Tuning a minibinder against acyl-coenzyme A thioesterase 13

The starting design is a 65-residue minibinder that rests two helices against acyl-coenzyme A thioesterase 13 from Brassicaceae. All structures and outcomes here are computed predictions, untested by experiment.

Target: MEDSTILNTTTYLEALAQGNGLSEIEVLILQGLELIHVGKGIIRCKLLVTDRVAGDDGTWHAGAITAVMDAIGAASVYSTGDGLHSSVDLNASFYSAAKIHEKVEVEARVKGTNGRLKSSMIEIRRERDGELIATGRLWMAPLVLKAKHTASSNLSKL

Starting binder: MELDLSNVPLNAAIMFVAREIERLVRLEARALARGDFEEARRLRREIEEAADIYYELERKQEEAQ

The two are predicted to dock like this:
């Protein structure tokens, strides 16, 4: 189960990196993603800032940065193997701008729990010099799902 | 949501369904917050259908290991 969870996470992020995804926003912000490491509760990756995600000033738009924090942070929580979660709080702080054509390194690491909530801490730095671009904290709550072992008819719709 | 996952690796398909469930849960929470209980009930049905798919994909993955 835990090994499959890491492989699921890796394969999913690779699909988004190639432009294959169901969410247009996640494809927009993650296309071209380069995976460095996917482990239990940790993801490290690189992103190129393109003009598609830049604001009027030629820097990586804060909205795109926060979308990356949510997507990579949520993936890090899934990679723990502790079941499905949903985002309930995202806090972001911005320290420096990243310009079009710059690469950034994104690290999301699950750091703790508060009751049933899990937190992922996200740190984004410029690849060239290590300058801190932004930090984030994502809190996720476990989903409440009623398990069913319904006949295979549901799978055929896939 | 109808998903065409026939050409998607099982490992990725599981995550795509998981992300869809997460999205539906957020929509349900917003419907509840605004008092739209009819929409919230509809969304809960969609969530449970997606969860059935998620668990079936997990079961299929476990059988392949």
């Amino acid at each position: 189960m835990e090994d499959s969870t890491i492989l699921n996470t890796t394969t999913y992020l690779e699909a988004l990196a190639q432009g294959n995804g169901l969410s247009e926003i996640e494809v927009l912000i993650l296309q071209g993603l380069e995976l460095i490491h996917v482990g239990k509760g940790i993801i490290r990756c690189k992103l190129l800032v393109t003009d598609r995600v830049a604001g009027d000033d030629g820097t990586w738009h804060a909205g795109a940065i926060t979308a990356v924090m949510d997507a990579i942070g949520a993936a890090s929580v899934y990679s723990t193997g502790d079941g499905l979660h949903s985002s309930v709080d995202l806090n972001a702080s911005f320290y420096s701008a990243a310009k079009i054509h710059e690469k950034v390194e994104v690290e999301a690491r699950v750091k703790g729990t508060n009751g049933r909530l899990k937190s992922s801490m996200i740190e984004i730095r410029r690849e060239r010099d290590g300058e801190l671009i932004a930090t984030g904290r994502l809190w996720m709550a476990p989903l409440v799902l009623k398990a069913k072992h319904t006949a295979s008819s549901n799978l055929s719709k896939l | 949501m109808e998903l065409d996952l026939s050409n998607v690796p099982l490992n990725a398909a599981i995550m795509f369904v998981a992300r869809e469930i997460e999205r539906l849960v957020r929509l349900e929470a917003r419907a509840l917050a605004r008092g739209d209980f009819e929409e919230a009930r509809r969304l809960r049905r969609e969530i449970e259908e997606a969860a059935d798919i998620y668990y079936e994909l997990e079961r299929k993955q476990e059988e392949a290991q």

On the binder's first helix, Met15 and Phe16 meet target Tyr12, while Arg19 forms salt bridges with target Glu26 and Asp70. On its second, Tyr54 lies against target Leu84, and Tyr55 against target Leu145. Every replacement is made in the baseline, meaning the best binder so far, and judged against it. Residues belong to the binder unless marked as the target's.

Problem: How do arginine in place of Leu5, lysine in place of Arg19, glycine in place of Val25 and aspartate in place of Glu58 change predicted affinity?

Solution: They probably lower it. Lys19 keeps the salt bridge to target Glu26 but loses target Asp70, and Gly25 only grazes target Leu143. Arginine's broad charged tip may span two acids better, although the other replacements could share the blame.

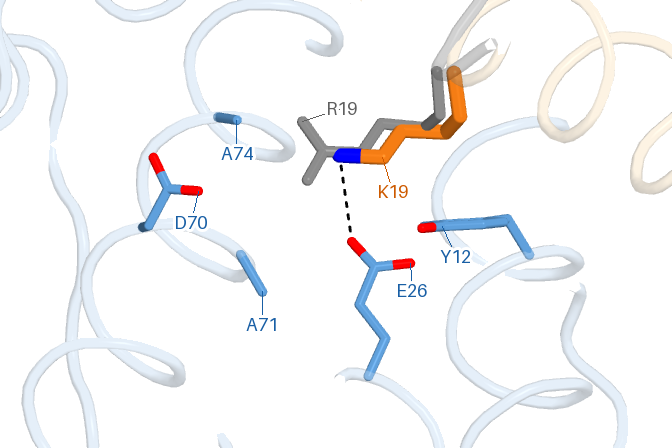
Lysine in place of Arg19 near target Tyr12, Glu26 and Asp70, with the old side chain gray, the new orange and the target blue. Throughout, dashed lines are the polar contacts of just the one model drawn; the text counts only contacts that most of the models share.

Problem: Is predicted binding preserved, improved or reduced with methionine in place of Phe16 and tyrosine in place of Glu48?

Solution: Roughly preserved, so the baseline stays. Met16 covers much of the same surface but misses target Ala15, while Tyr48 adds contact with target Leu145. A ring at position 16 appears dispensable.

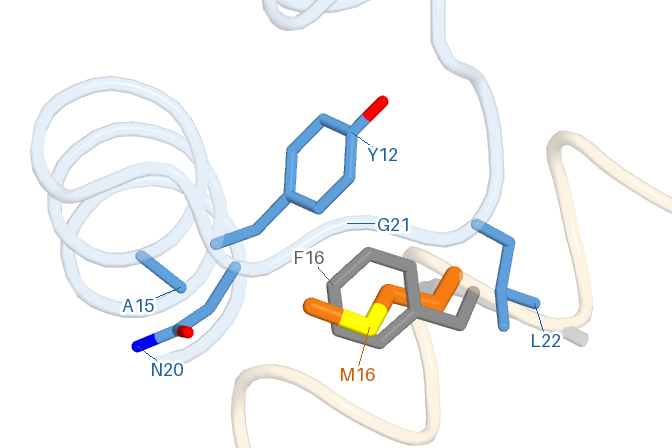
Methionine in place of Phe16, near target Tyr12, Gly21 and Leu22.

Problem: Can a design with tyrosine in place of Phe16 and isoleucine in place of Val25 out-bind the baseline?

Solution: No, it is predicted to fall far short. Both side chains grow only a little, but no reliable bound arrangement emerges, so contacts cannot explain the drop.

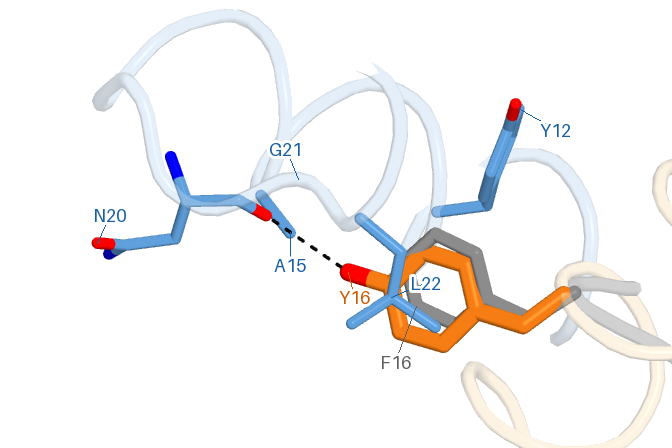
Tyrosine in place of Phe16, with target Tyr12, Ala15 and Leu22.

Problem: How do leucine in place of Val8 and serine in place of Phe16 change predicted affinity?

Solution: They probably raise it greatly, and both enter the baseline. Leu8 reaches target Asn20, where the shorter valine had no lasting partner. Ser16 still touches target Tyr12 and Leu22, and Met15 gains target Thr9 and Ala75. Removing the ring may let the helix settle better, but the two replacements' effects cannot be separated.

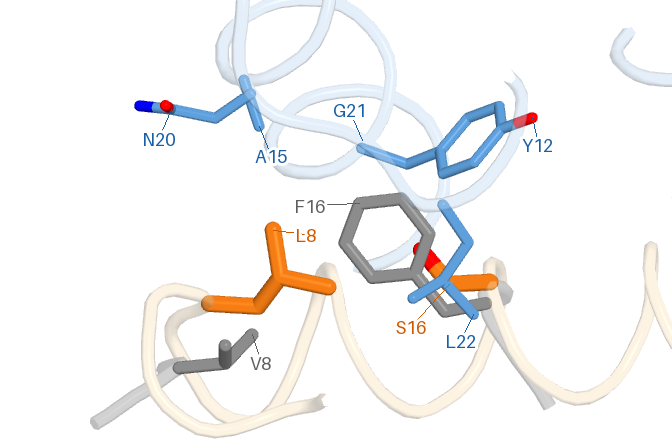
Serine in place of Phe16 and leucine in place of Val8, near target Tyr12, Asn20 and Leu22.

Problem: Is predicted binding preserved, improved or reduced with arginine in place of Ala51 and phenylalanine in place of Tyr54?

Solution: Reduced. Local contacts do not explain why: position 51 still brushes target Leu145, and position 54 still meets target Leu84. Elsewhere, hydrogen bonds to target Ser86 and Val144 disappear.

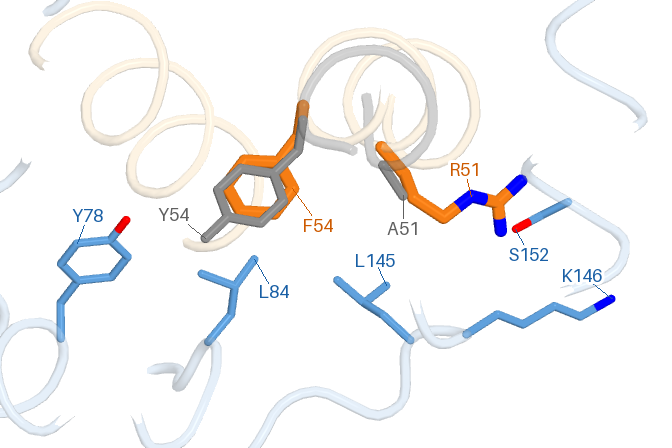
Phenylalanine in place of Tyr54 and arginine in place of Ala51, near target Leu84 and Leu145.

Problem: Can a design with proline in place of Asn11 and phenylalanine in place of Met15 out-bind the baseline?

Solution: Yes, it is predicted to, and it becomes the baseline. Pro11 gives up a hydrogen bond but stays against target Leu7, Asn8 and Thr11. Phe15 keeps methionine's partners, including target Tyr12 and Tyr78, and adds target Asn8. Proline often suits the start of a helix, and a ring suits aromatic neighbors, so either may help.

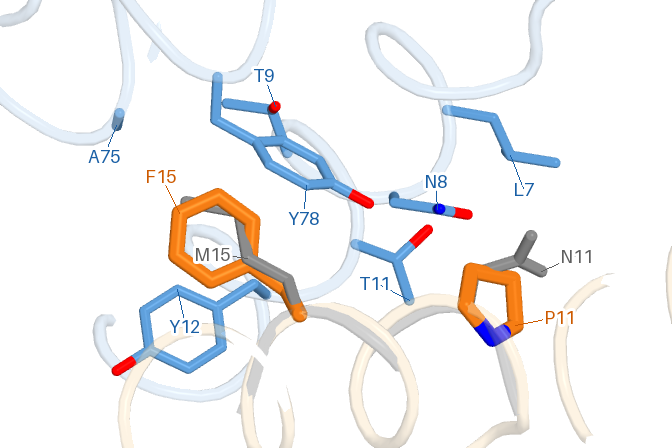
Phenylalanine in place of Met15 and proline in place of Asn11, near target Asn8, Tyr12 and Tyr78.

Problem: How do lysine in place of Leu3, methionine in place of Ala51, asparagine in place of Tyr54 and aspartate in place of Glu62 change predicted affinity?

Solution: They probably lower it sharply. Small, polar Asn54 loses tyrosine's hold on target Tyr78 and Leu84. That seems the likeliest cause, since Lys3 and Met51 keep their partners and Glu62 was hardly involved.

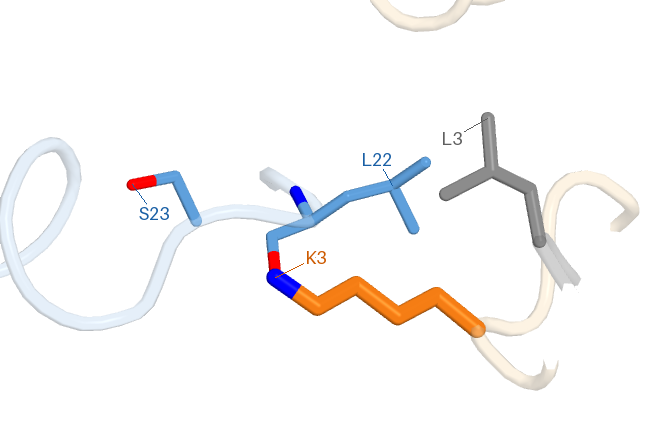
Lysine in place of Leu3, near target Leu22 and Ser23.

Problem: Is predicted binding preserved, improved or reduced with phenylalanine in place of both Tyr54 and Tyr55?

Solution: About preserved, and the baseline stands. Phe54 loses the hydrogen bond to target Tyr78 but stays on target Leu84, while Phe55 adds target Leu145. The hydroxyl groups seem to matter little.

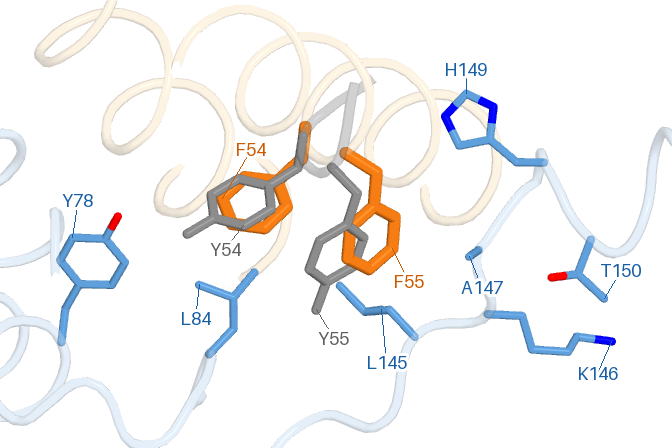
Phenylalanine in place of Tyr54 and Tyr55, near target Tyr78, Leu84 and Leu145.

Problem: Can a design with phenylalanine in place of Tyr55 and lysine in place of Glu62 out-bind the baseline?

Solution: No, the prediction is a near tie, and neither is kept. Phe55 again gains target Leu145, while position 62 merely skims target Met1 with either charge.

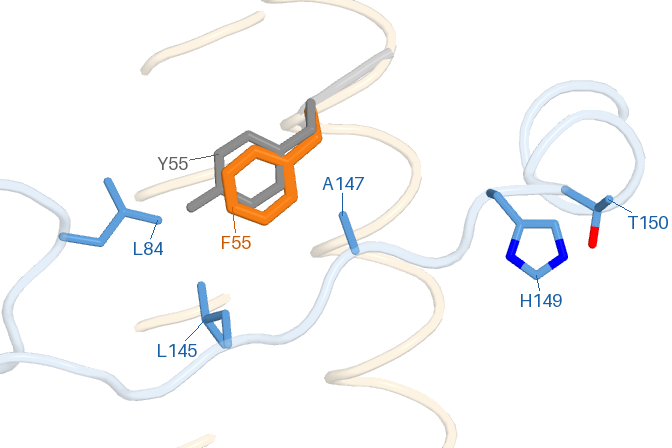
Phenylalanine in place of Tyr55, near target Leu145 and Ala147.

Problem: How do asparagine in place of Pro11 and lysine in place of Arg19 change predicted affinity?

Solution: They probably lower it greatly, and the binder cannot be placed with confidence. Earlier baselines accommodate Asn11, so suspicion leans toward losing the arginine that bridges target Glu26 and Asp70, though no contacts confirm this.

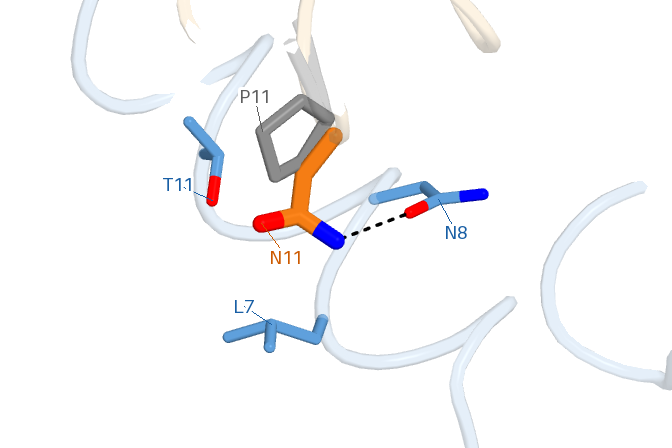
Asparagine in place of Pro11, with target Leu7, Asn8 and Thr11.

Problem: Is predicted binding preserved, improved or reduced with methionine in place of Glu22, histidine in place of Phe37, glutamate in place of Arg44 and phenylalanine in place of Tyr54?

Solution: Improved, and all four join the baseline. Met22 lies against target His85, as glutamate did, and makes a backbone hydrogen bond to target Ser86. An uncharged side chain may suit a site near acidic target Asp70, although this replacement is not tested alone. His37 stays clear of the target, Glu44 loses arginine's hydrogen bond to target Val144, and Phe54 retains target Leu84.

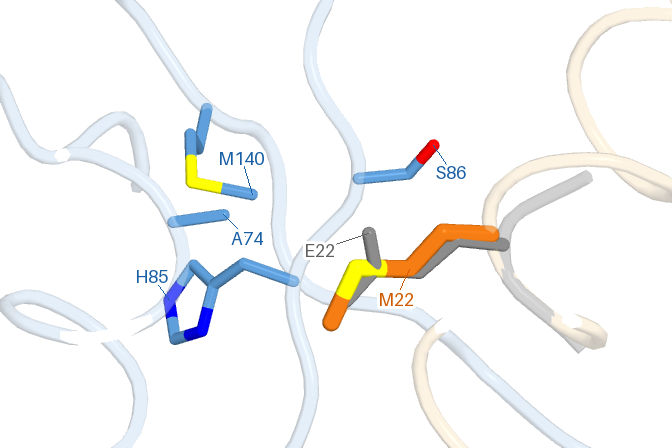
Methionine in place of Glu22, near target His85, Ser86 and Met140.

Problem: Can a design with leucine in place of both Ala12 and Ala18 out-bind the baseline?

Solution: No, it is expected to fall well short. Leu12 reaches target Ala15 and Leu18 reaches target Tyr78, but the binder's opening loop loses contacts with target Thr11, Asn20 and Leu22. Extra bulk may wedge this close-fitting face out of position.

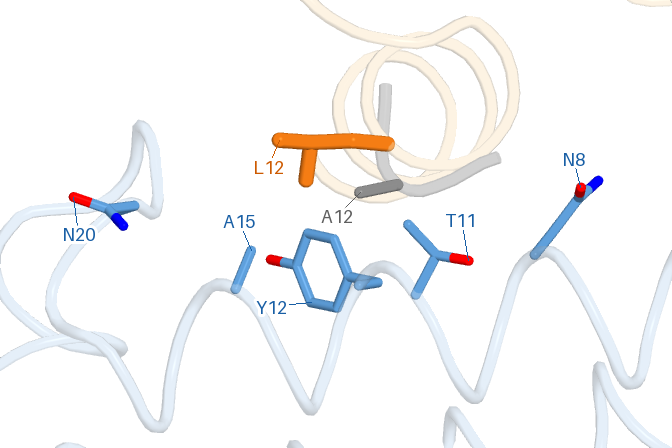
Leucine in place of Ala12, near target Thr11, Tyr12 and Ala15.

Problem: How do glutamine in place of Leu8 and aspartate in place of Val25 change predicted affinity?

Solution: They probably lower it. Gln8 only grazes target Asn20, where leucine rested. Asp25 gains a hydrogen bond to target Ser86, but that may not repay the cost of putting a charge against nonpolar target Leu143.

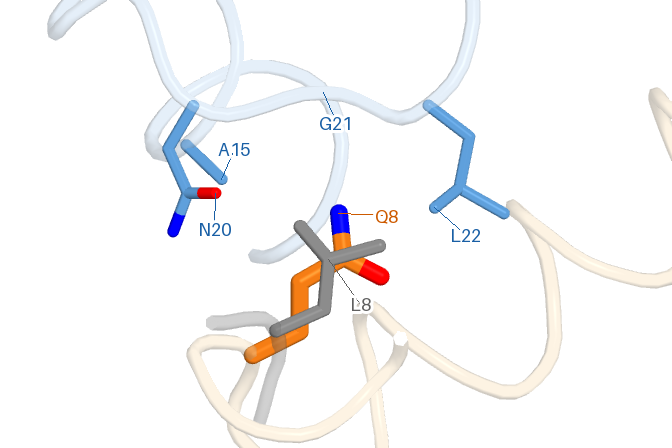
Glutamine in place of Leu8, near target Asn20, Gly21 and Leu22.

Problem: Is predicted binding preserved, improved or reduced with threonine in place of Leu8 and isoleucine in place of Phe15?

Solution: Greatly reduced. Thr8 lets go of target Asn20, and Ile15 keeps target Tyr12 and Tyr78 but misses target Ala75. These shorter side chains, branched close to the backbone, may lack the necessary reach.

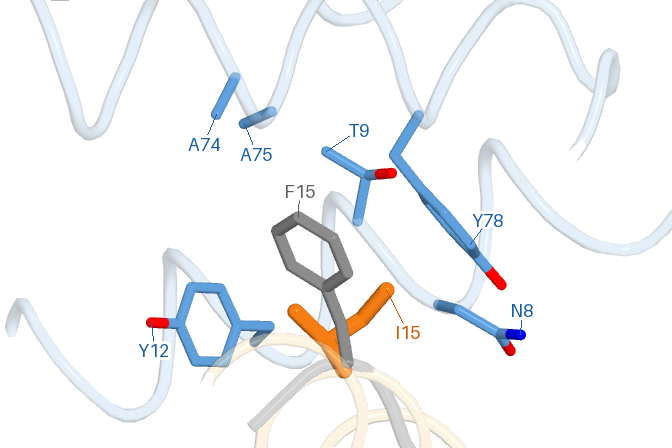
Isoleucine in place of Phe15, near target Tyr12, Ala75 and Tyr78.

Problem: Can a design with histidine in place of Arg26 and aspartate in place of Glu48 out-bind the baseline?

Solution: No, it is predicted to roughly tie, leaving the baseline unchanged. His26 sheds only faint contacts, and Asp48 still touches target Lys146 without the salt bridge. That ion pair appears to contribute little.

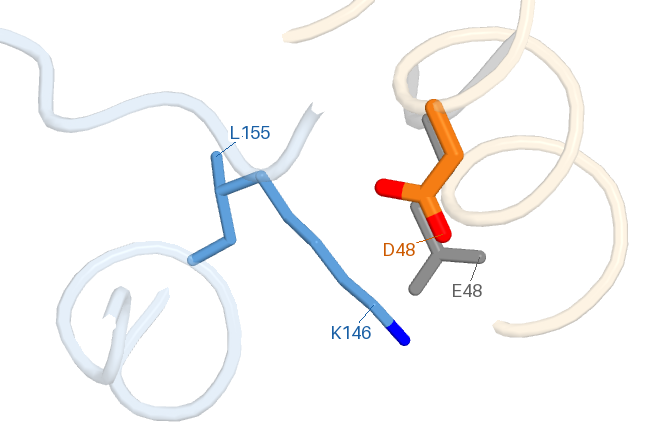
Aspartate in place of Glu48, with target Lys146 and Leu155.

Problem: How do lysine in place of Arg19, tryptophan in place of Ile53, isoleucine in place of Phe54 and glutamate in place of Tyr55 change predicted affinity?

Solution: They probably lower it steeply. The binder shifts: Lys19 again misses target Asp70, Ile54 leaves target Leu84, and Glu55 loses target Leu145. Trp53 finds no steady partner. Several weakened anchors plausibly add up.

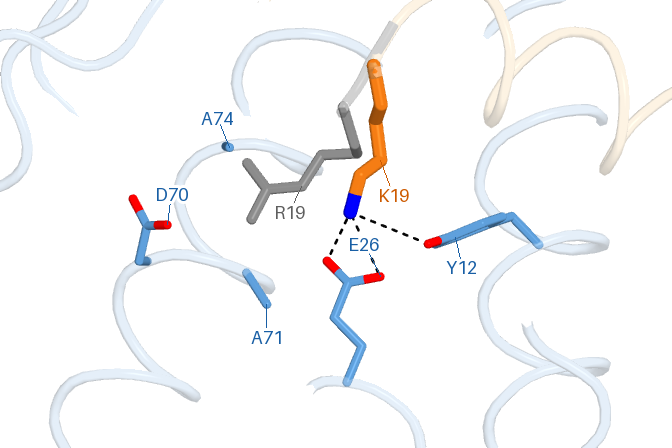
Lysine in place of Arg19, near target Tyr12, Glu26 and Asp70.

Problem: Is predicted binding preserved, improved or reduced with glutamate in place of Leu3 and histidine in place of Phe54?

Solution: Reduced. Glu3 abandons target Leu22, while His54 remains on target Leu84. Both replacements bring more polar groups to positions facing target leucines, which likely makes a poorer match even where contact survives.

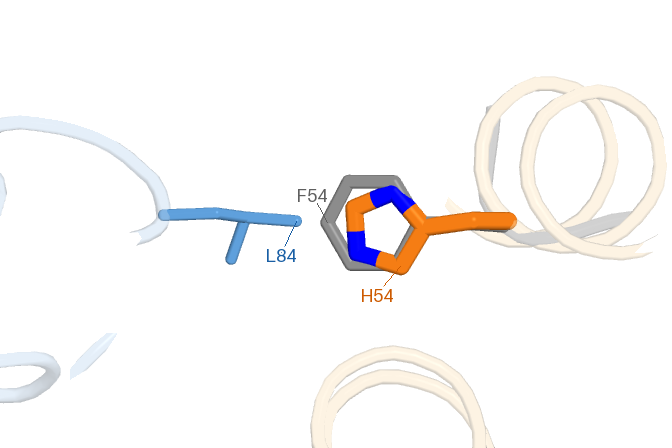
Histidine in place of Phe54, beside target Leu84.

Problem: Can a design with valine in place of Ala12, histidine in place of Arg19, tryptophan in place of Ile21 and aspartate in place of Tyr55 out-bind the baseline?

Solution: No, it is predicted to trail far behind, with no dependable structure to explain why. Histidine is shorter than arginine and mostly neutral, so it is unlikely to bridge target Glu26 and Asp70, but any of the four could contribute.

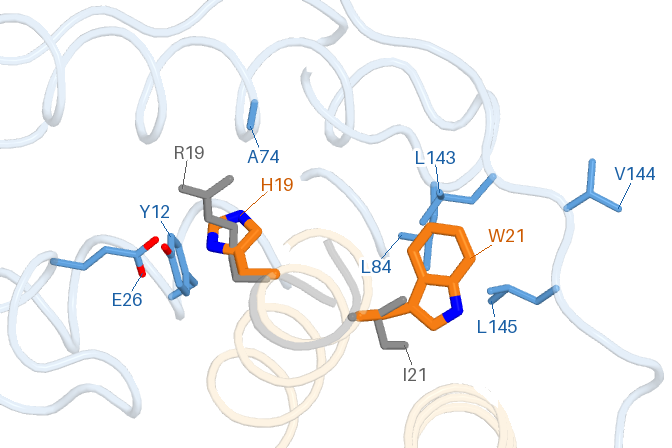
Histidine in place of Arg19 and tryptophan in place of Ile21, overlaid on the baseline's pose with target Tyr12, Glu26 and Leu143.

The best design overall is the baseline that introduces Met22, His37, Glu44 and Phe54 and inherits Leu8, Pro11, Phe15 and Ser16. Its interface is confidently modelled, and it is predicted to bind far better than the start.

Final binder: MELDLSNLPLPAAIFSVAREIMRLVRLEARALARGDHEEARRLEREIEEAADIFYELERKQEEAQ

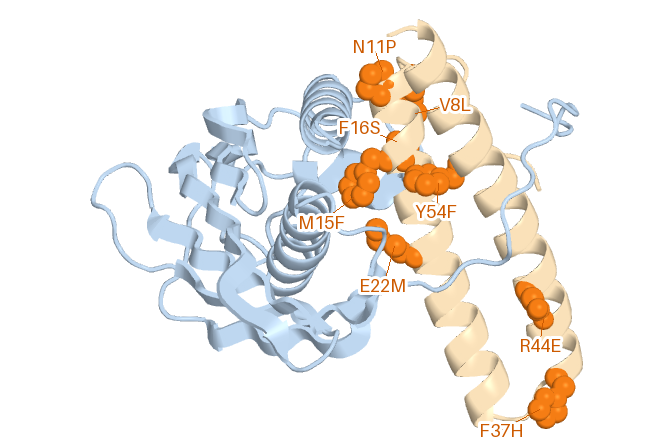
The final complex, with the target pale blue, the binder pale orange and side chains that differ from the start as orange spheres.

The predictions favor an interface carried mainly by the first helix. Pro11 sits against target Leu7, Asn8 and Thr11, an aromatic Phe15 meets target Tyr12, Ala75 and Tyr78, and Arg19 bridges target Glu26 and Asp70. Small residues at positions 12, 16 and 18 surround these anchors, followed by uncharged Met22 against target His85 and nonpolar Val25 against target Leu143.

On the flanks, they favor leucines at positions 3, 5 and 8 for the target loop holding Asn20 and Leu22, and phenylalanine or tyrosine at positions 54 and 55 for target Leu84 and Leu145. The salt bridge from position 48 and the charge at position 62 seem optional.

The predictions argue against replacing Arg19, enlarging Ala12 and Ala18, trading the rings at 54 and 55 for small or charged side chains, and making positions 3, 8 or 25 polar. Because every design combines replacements, each of these preferences remains an inference.